The binder covers a largely helical surface on a CFEM domain-containing protein from Hypocreomycetidae, where two helical stretches and the short loop between them present hydrophobic side chains bordered by charged ones. All complexes described here are computed models, and the outcomes are predictions drawn from them, not measurements.

Target sequence: MHFTAAIVAFCAIAVSAQDLSNLPMCAQPCFKEKFSLSGCKDQSDYACLCQSKDYLNAVTDCVMGDCPIPDALATRQWAADKCKAAGHPI

Starting minibinder, 82 residues: SFEKVFDKYVKKLKKASKEERKKIIDEMADYFVDEYAEDLGGDLEEKKKKLRKKMNENVDEYLKLDMKKAYKLFKKNMVNLQ

In silico complex, binder last:
């Protein structure tokens, strides 16, 4: 009974990743690991991220190495949509 | 797997004469555009033409790079069709 309440608390914490649900799992570390190349303040600053050529190139190389073709295609479309919405289409 | 098909095409390229390489590349480009047609969408014949052109421009890289790096280059070419 009491350990069940602790499990619920951990599950609630894990729900924060919903915005990445349309990004293939193989690509998610690429965006996180290459962030330091961007010079941007945080990982949700798409206006800044979409203008960083070094970041976009590094993420592209990572995705091409780590993802199968369908996931690489989906990731490119996801990034293009985010950057278009941020006013900096790629 | 499609990586195995890619490997077979690259091995065929490495064995081919210079005259045969264009035919192999064009066949390879058409195969993969057809295989990923649903993921790519759009005008597939235009995408085949674009991929053929890009892969013929890259032929020396497909001959020189190790297979993993060659496949990575190929994925970039596929993604750029979108």
């Amino acid at each position: 009974m009491h350990f069940t309440a602790a499990i619920v608390a951990f599950c609630a914490i894990a729900v924060s990743a919903q915005d990445l649900s349309n990004l293939p799992m193989c690509a998610q570390p690429c965006f996180k690991e290459k962030f330091s190349l961007s010079g941007c303040k945080d990982q949700s600053d798409y206006a800044c991220l979409c203008q960083s050529k070094d970041y976009l190139n590094a993420v592209t190389d990572c995705v091409m190495g780590d993802c199968p073709i369908p996931d690489a295609l989906a990731t490119r479309q996801w990034a293009a949509d985010k950057c278009k919405a941020a006013g900096h289409p790629i | 797997s499609f990586e195995k098909v890619f490997d077979k095409y690259v091995k065929k390229l490495k064995k081919a004469s210079k005259e045969e390489r264009k035919k192999i590349i064009d066949e390879m480009a058409d195969y993969f555009v057809d295989e990923y047609a649903e993921d790519l969408g759009g005008d597939l014949e235009e995408k085949k033409k674009k991929l053929r052109k890009k892969m013929n421009e890259n032929v020396d890289e497909y001959l020189k790079l190790d297979m993993k790096k060659a496949y990575k280059l190929f994925k970039k070419n596929m993604v750029n069709l979108q």

In the starting model, binder helix 4 supplies most contacts. Its Lys72, Lys75, Lys76 and Val79 surround target Met64, while its Tyr71 and Phe74 meet target Ile69. Binder helix 2 adds Tyr36 and Leu40. Each mutant is built on and compared with the reference, the best design so far, beginning with this one. All replacements are in the binder.

Phe74→Tyr + Gln82→Leu leaves predicted affinity about the same and is not kept. Either ring at position 74 rests against target Ile69. Leu82 still touches target Leu73 and Arg76 but cannot make glutamine's hydrogen bond to the Leu73 backbone, suggesting that this bond is dispensable. Binder Phe2 also takes over from Tyr71 in contacting target Ile69.

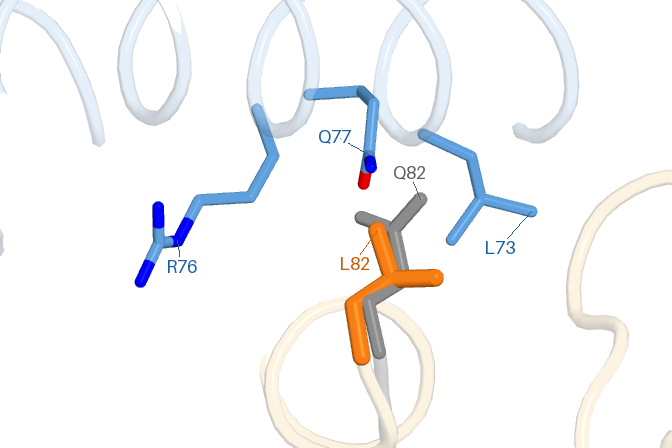
Gln82→Leu beside target Leu73, Arg76 and Gln77, with the old side chain gray, the new one orange and target residues blue. Only one of the repeated predictions is pictured each time, with dashes for its possible hydrogen bonds; a bond that most other predictions lack is treated as absent in the text.

With Tyr36→Val + Val79→Ile, predicted binding is weaker. In the reference, Tyr36 covers target Ile69 and Pro70, and Val79 sits among target Met64, Ala72, Leu73 and Arg76. The mutant cannot be placed reliably; losing the ring, crowding the valine's site, or both may be responsible.

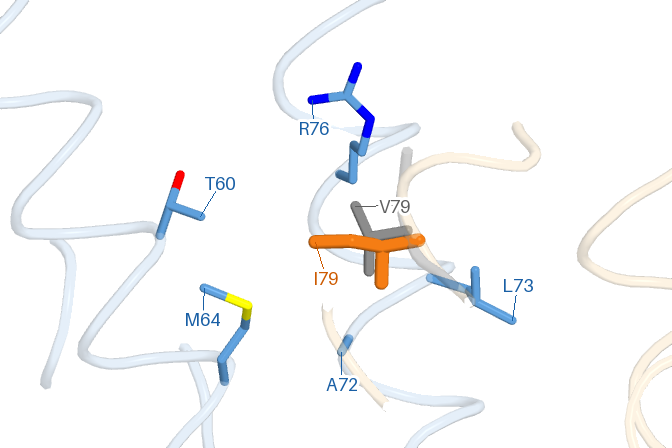
Val79→Ile among target Thr60, Met64, Ala72, Leu73 and Arg76.

Leu40→Tyr + Lys72→Trp is expected to be a much weaker binder. Leu40 originally touches target Leu73, while Lys72 lies along target Asp61, Met64 and Gly65 and hydrogen-bonds to the Asp61 backbone. Bulky rings may fit poorly here, and a positive charge near the aspartate disappears, but no dependable complex emerges to distinguish these causes.

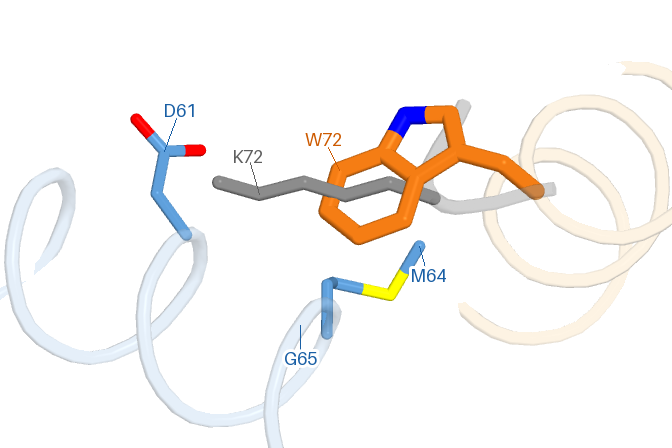
Lys72→Trp with target Asp61, Met64 and Gly65.

For Asp39→Tyr + Val79→Leu, predicted affinity falls sharply. Asp39 only grazes target Pro70 and Leu73, whereas Val79 is closely surrounded. Leucine reaches farther than valine and may not fit, although the mutant's position is uncertain and the tyrosine could also be at fault.

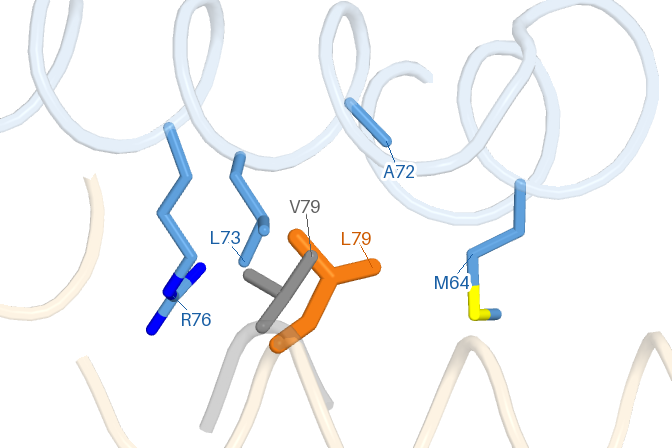
Val79→Leu with target Met64, Ala72, Leu73 and Arg76.

With Lys75→Trp + Val79→Pro, the modelled interface deteriorates, and no arrangement is well supported. Lys75 normally lies against target Met64 and Ile69 and donates hydrogen bonds to the backbone of target Met64 and Cys67. Tryptophan is unlikely to reproduce that geometry, and proline, which lacks a backbone amide hydrogen, may distort helix 4.

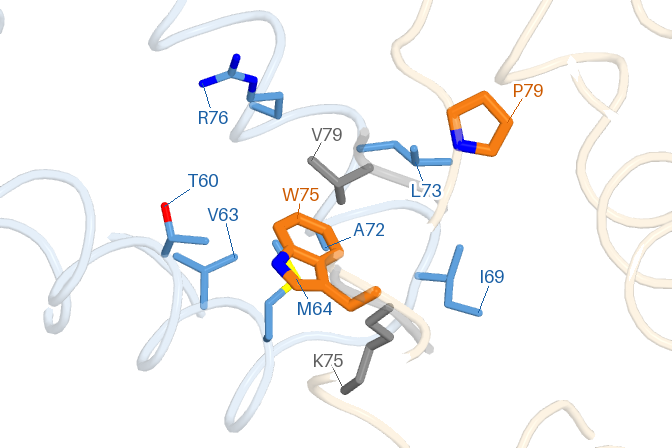
Lys75→Trp + Val79→Pro laid onto the reference pose, with nearby target residues including Met64, Ile69, Ala72 and Leu73.

Tyr71→Asn + Lys75→Ala makes predicted binding far weaker. Both original side chains contact target Ile69, and alanine cannot supply the lysine's hydrogen bonds. Shortening the two together plausibly strips too much cover from this hydrophobic patch, though the model is too uncertain to show it.

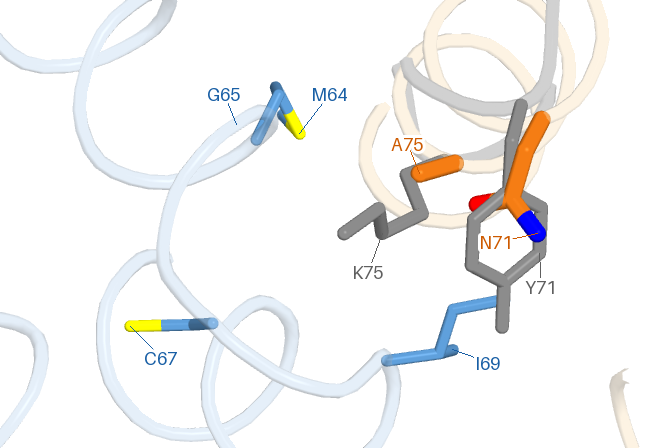
Tyr71→Asn + Lys75→Ala near target Met64, Gly65, Cys67 and Ile69.

Lys76→Tyr produces no clear change in predicted affinity. Lysine forms a salt bridge with target Asp61 and touches target Met64. Tyrosine retains the Met64 contact, reaches target Thr60 and hydrogen-bonds to both the side chain and backbone of Asp61. These gains appear to balance the lost salt bridge, and the reference stands.

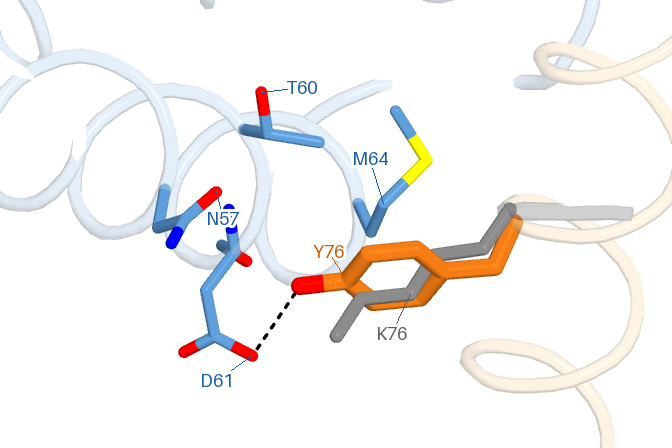
Lys76→Tyr with target Asn57, Thr60, Asp61 and Met64.

Lys75→Met + Gln82→Ile is expected to bind about as well as the reference and is not adopted. Both positions lose their hydrogen bonds to the target backbone. However, Met75 still lies against target Met64 and Ile69, and Ile82 meets target Leu73, Arg76 and now Gln77. Elsewhere, binder Phe2 and Met78 replace Tyr71 at target Ile69, and binder Lys72 no longer rests on target Asp61 and Gly65. Nonpolar contact apparently can compensate for the missing bonds.

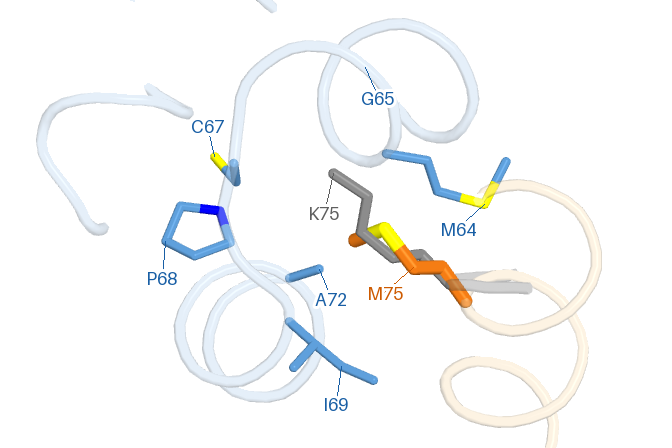
Lys75→Met with target residues including Met64, Cys67 and Ile69.

With Glu19→Lys + Asp39→Met, predicted affinity rises, and this mutant becomes the reference. Where aspartate scarcely reached the target, Met39 lies across target Pro70, Leu73 and Ala74, while binder Leu40 gives up its contact with Leu73. A flexible nonpolar chain should suit this patch better than a carboxylate, which is costly to remove from water. Position 19 has no persistent target contact in either form, so methionine is the likelier cause, although it is not tested alone.

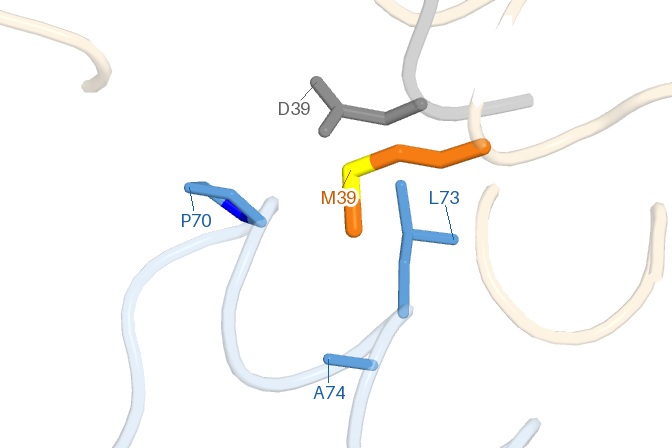
Asp39→Met with target Pro70, Leu73 and Ala74.

Met78→Phe + Val79→Leu gives much weaker predicted binding. In the new reference, Met78 just brushes target Leu73, and Val79 nestles against target Met64, Ala72 and Arg76. The mutant has no trustworthy placement. Crowding by Leu79 is again plausible, but the rigid ring beside it may contribute.

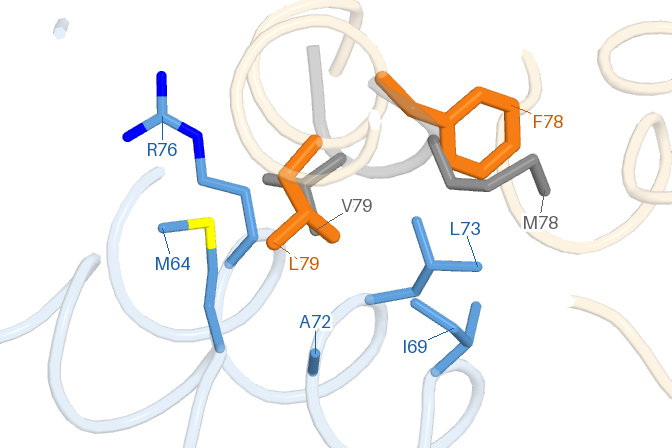
Met78→Phe + Val79→Leu with target Met64, Ile69, Ala72, Leu73 and Arg76.

On introducing Lys76→Trp + Val79→Leu, the modelled interface deteriorates severely. Both original residues touch target Met64, and enlarging them together may prevent helix 4 from settling against it; the model finds no convincing fit. All three Leu79 mutants fare badly with different partners, which implicates the leucine without isolating it.

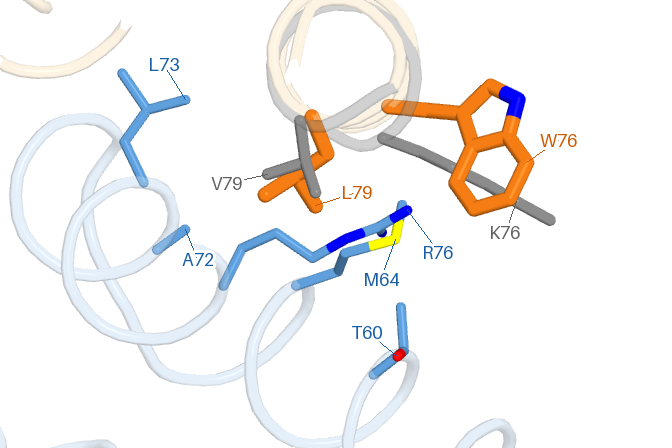
Lys76→Trp + Val79→Leu with target Thr60, Met64, Ala72, Leu73 and Arg76.

Tyr71→Trp is expected to be a weaker binder. Tryptophan still meets target Ile69, but binder Phe32 loses the contact it has there in the reference. Binder Met39 also loses target Ala74, although binder Val79 gains target Leu73. The larger ring seems to unsettle the packing of helix 2 against the target.

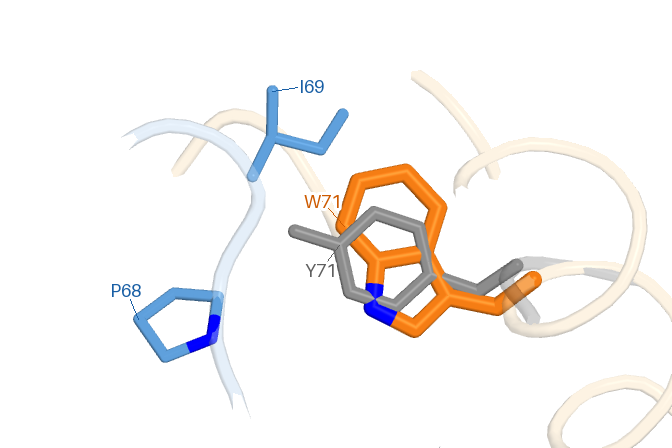
Tyr71→Trp beside target Pro68 and Ile69.

For Lys72→Arg + Val79→Phe, predicted affinity falls. In this reference, Lys72 forms a salt bridge with target Asp61 and rests on target Asp61, Met64 and Gly65. Arginine keeps the Met64 contact but bonds to the Asp61 backbone instead. Phe79 retains valine's neighbors and adds target Thr60. Contacts shift elsewhere too, with binder Lys76 leaving target Met64 and binder Phe2 replacing Phe32 at target Ile69. The lost salt bridge or displacement by the ring could explain the decline.

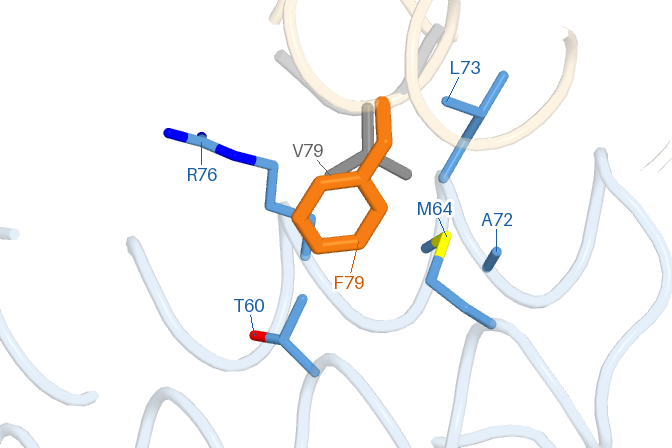
Val79→Phe among target Thr60, Met64, Ala72, Leu73 and Arg76.

With Lys75→Glu + Gln82→Met, predicted binding is far weaker, and the binder's placement is unresolved. Glutamate cannot donate lysine's hydrogen bonds and would bring negative charge toward the backbone carbonyls of target Met64 and Cys67. Methionine likewise forfeits glutamine's bond to target Leu73, but earlier mutants tolerate nonpolar residues at 82, making the charge reversal the stronger suspect.

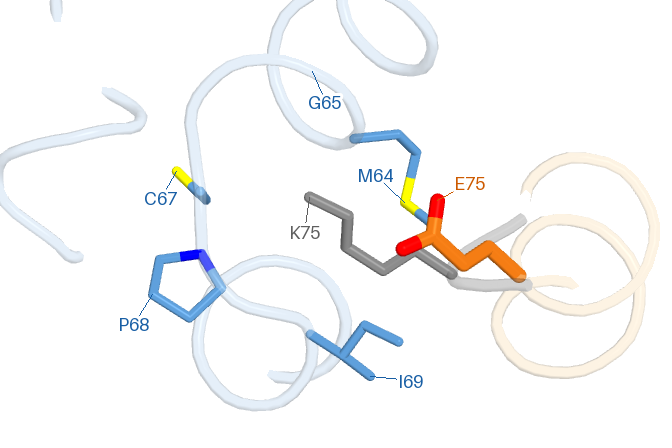
Lys75→Glu with target Met64, Gly65, Cys67, Pro68 and Ile69.

Tyr71→Phe + Lys76→Arg leaves predicted binding essentially unchanged and is not carried forward. Phe71 preserves the contact with target Ile69, and Arg76 that with target Met64. The hydroxyl of Tyr71 therefore appears to matter little.

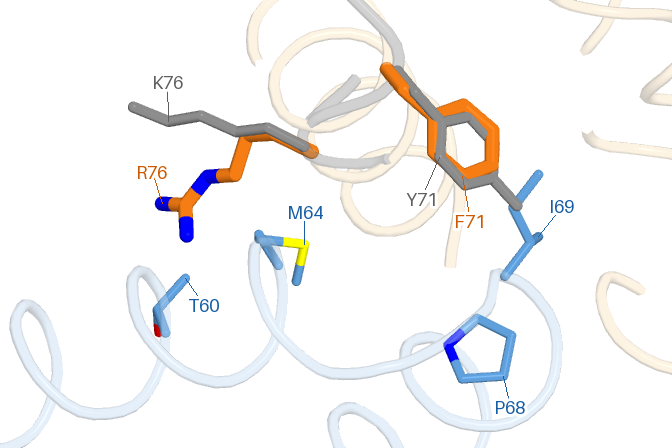
Tyr71→Phe + Lys76→Arg with target Thr60, Met64, Pro68 and Ile69.

Phe2→Asp is expected to be a stronger binder and becomes the reference. Phenylalanine, at the start of helix 1, rests on target Pro70, whereas aspartate only skims target Ile69 and Pro70. These contacts do not explain the gain. One possibility is that the negative charge stabilizes the amino-terminal end of the helix.

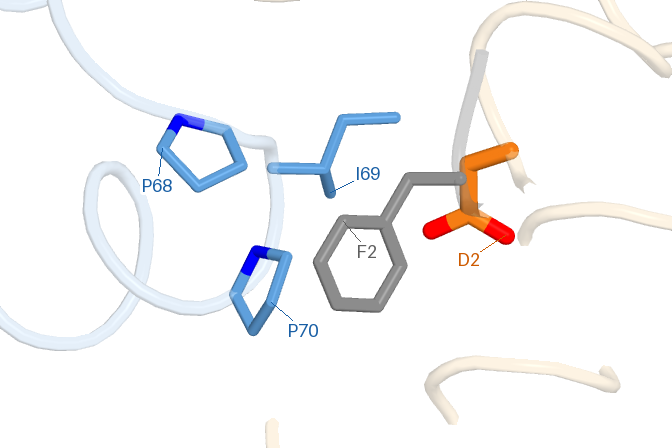
Phe2→Asp near target Pro68, Ile69 and Pro70.

With Val10→Leu + Lys76→Tyr, the modelled interface improves, and both replacements are kept. Position 10 makes no lasting target contact before or after. Lys76 here touches only target Met64, while tyrosine adds contact with target Thr60 and a hydrogen bond to target Asp61. The same tyrosine was neutral in the starting design, where it displaced a salt bridge, so it may help now because position 76 has none to lose. An effect of Leu10 within the binder cannot be excluded.

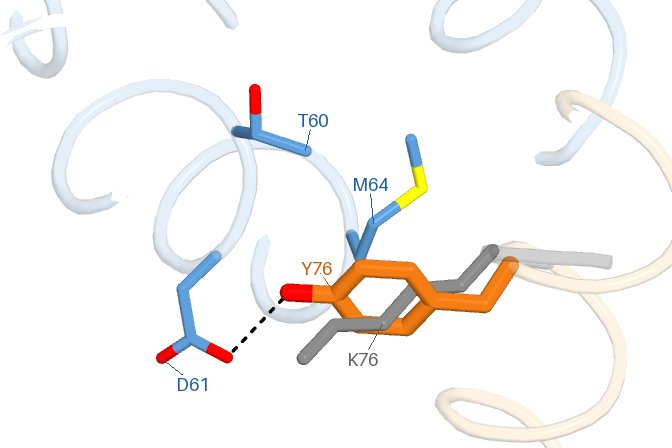
Lys76→Tyr with target Thr60, Asp61 and Met64.

After Asp34→Asn + Asn80→Ala, predicted affinity stays about level, and the reference is retained. Neither position, in helices 2 and 4 respectively, engages the target consistently with either side chain, which fits the lack of effect.

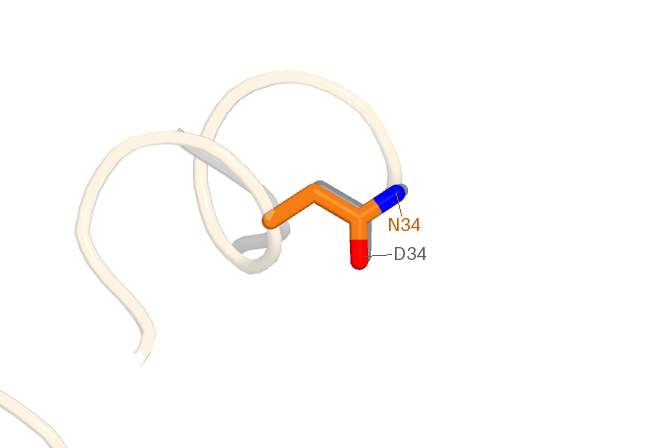
Asp34→Asn, with no target residue close enough to be drawn.

The best design overall carries Phe2→Asp + Val10→Leu + Glu19→Lys + Asp39→Met + Lys76→Tyr. Its predicted binding is far stronger than that of the starting design, and its interface is modelled with confidence.

Final sequence: SDEKVFDKYLKKLKKASKKERKKIIDEMADYFVDEYAEMLGGDLEEKKKKLRKKMNENVDEYLKLDMKKAYKLFKYNMVNLQ

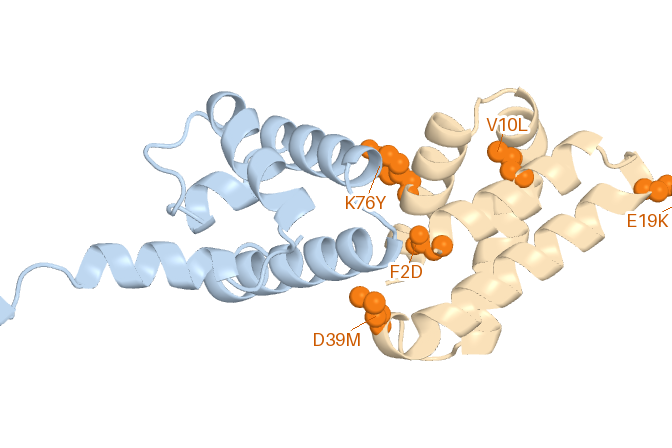
The final complex, with the target pale blue, the binder pale orange and side chains that differ from the start as orange spheres.

The predictions favor a binder that covers the target's hydrophobic Met64, Ile69, Pro70 and Leu73 with closely fitted side chains. Aromatic residues at binder positions 32, 36, 71 and 74 surround target Ile69, with phenylalanine or tyrosine apparently acceptable at 71 and 74. Methionine at 39 extends the cover to target Ala74, while aspartate is preferred to phenylalanine at peripheral position 2. Around target Met64, the favored binder residues are a compact valine at 79, a long unbranched chain at 75 (lysine, with methionine tolerated), and lysine at 72 and tyrosine at 76, which also offer target Asp61 a salt bridge and a hydrogen bond. Position 82 accepts glutamine, leucine or isoleucine.

The predictions disfavor tryptophan at binder position 71. On the less certain evidence of paired replacements, they also argue against larger residues or proline at 79, against tiny, bulky or acidic residues at 75, against replacing Lys72, and against trading the rings at 36 and 71 for short side chains.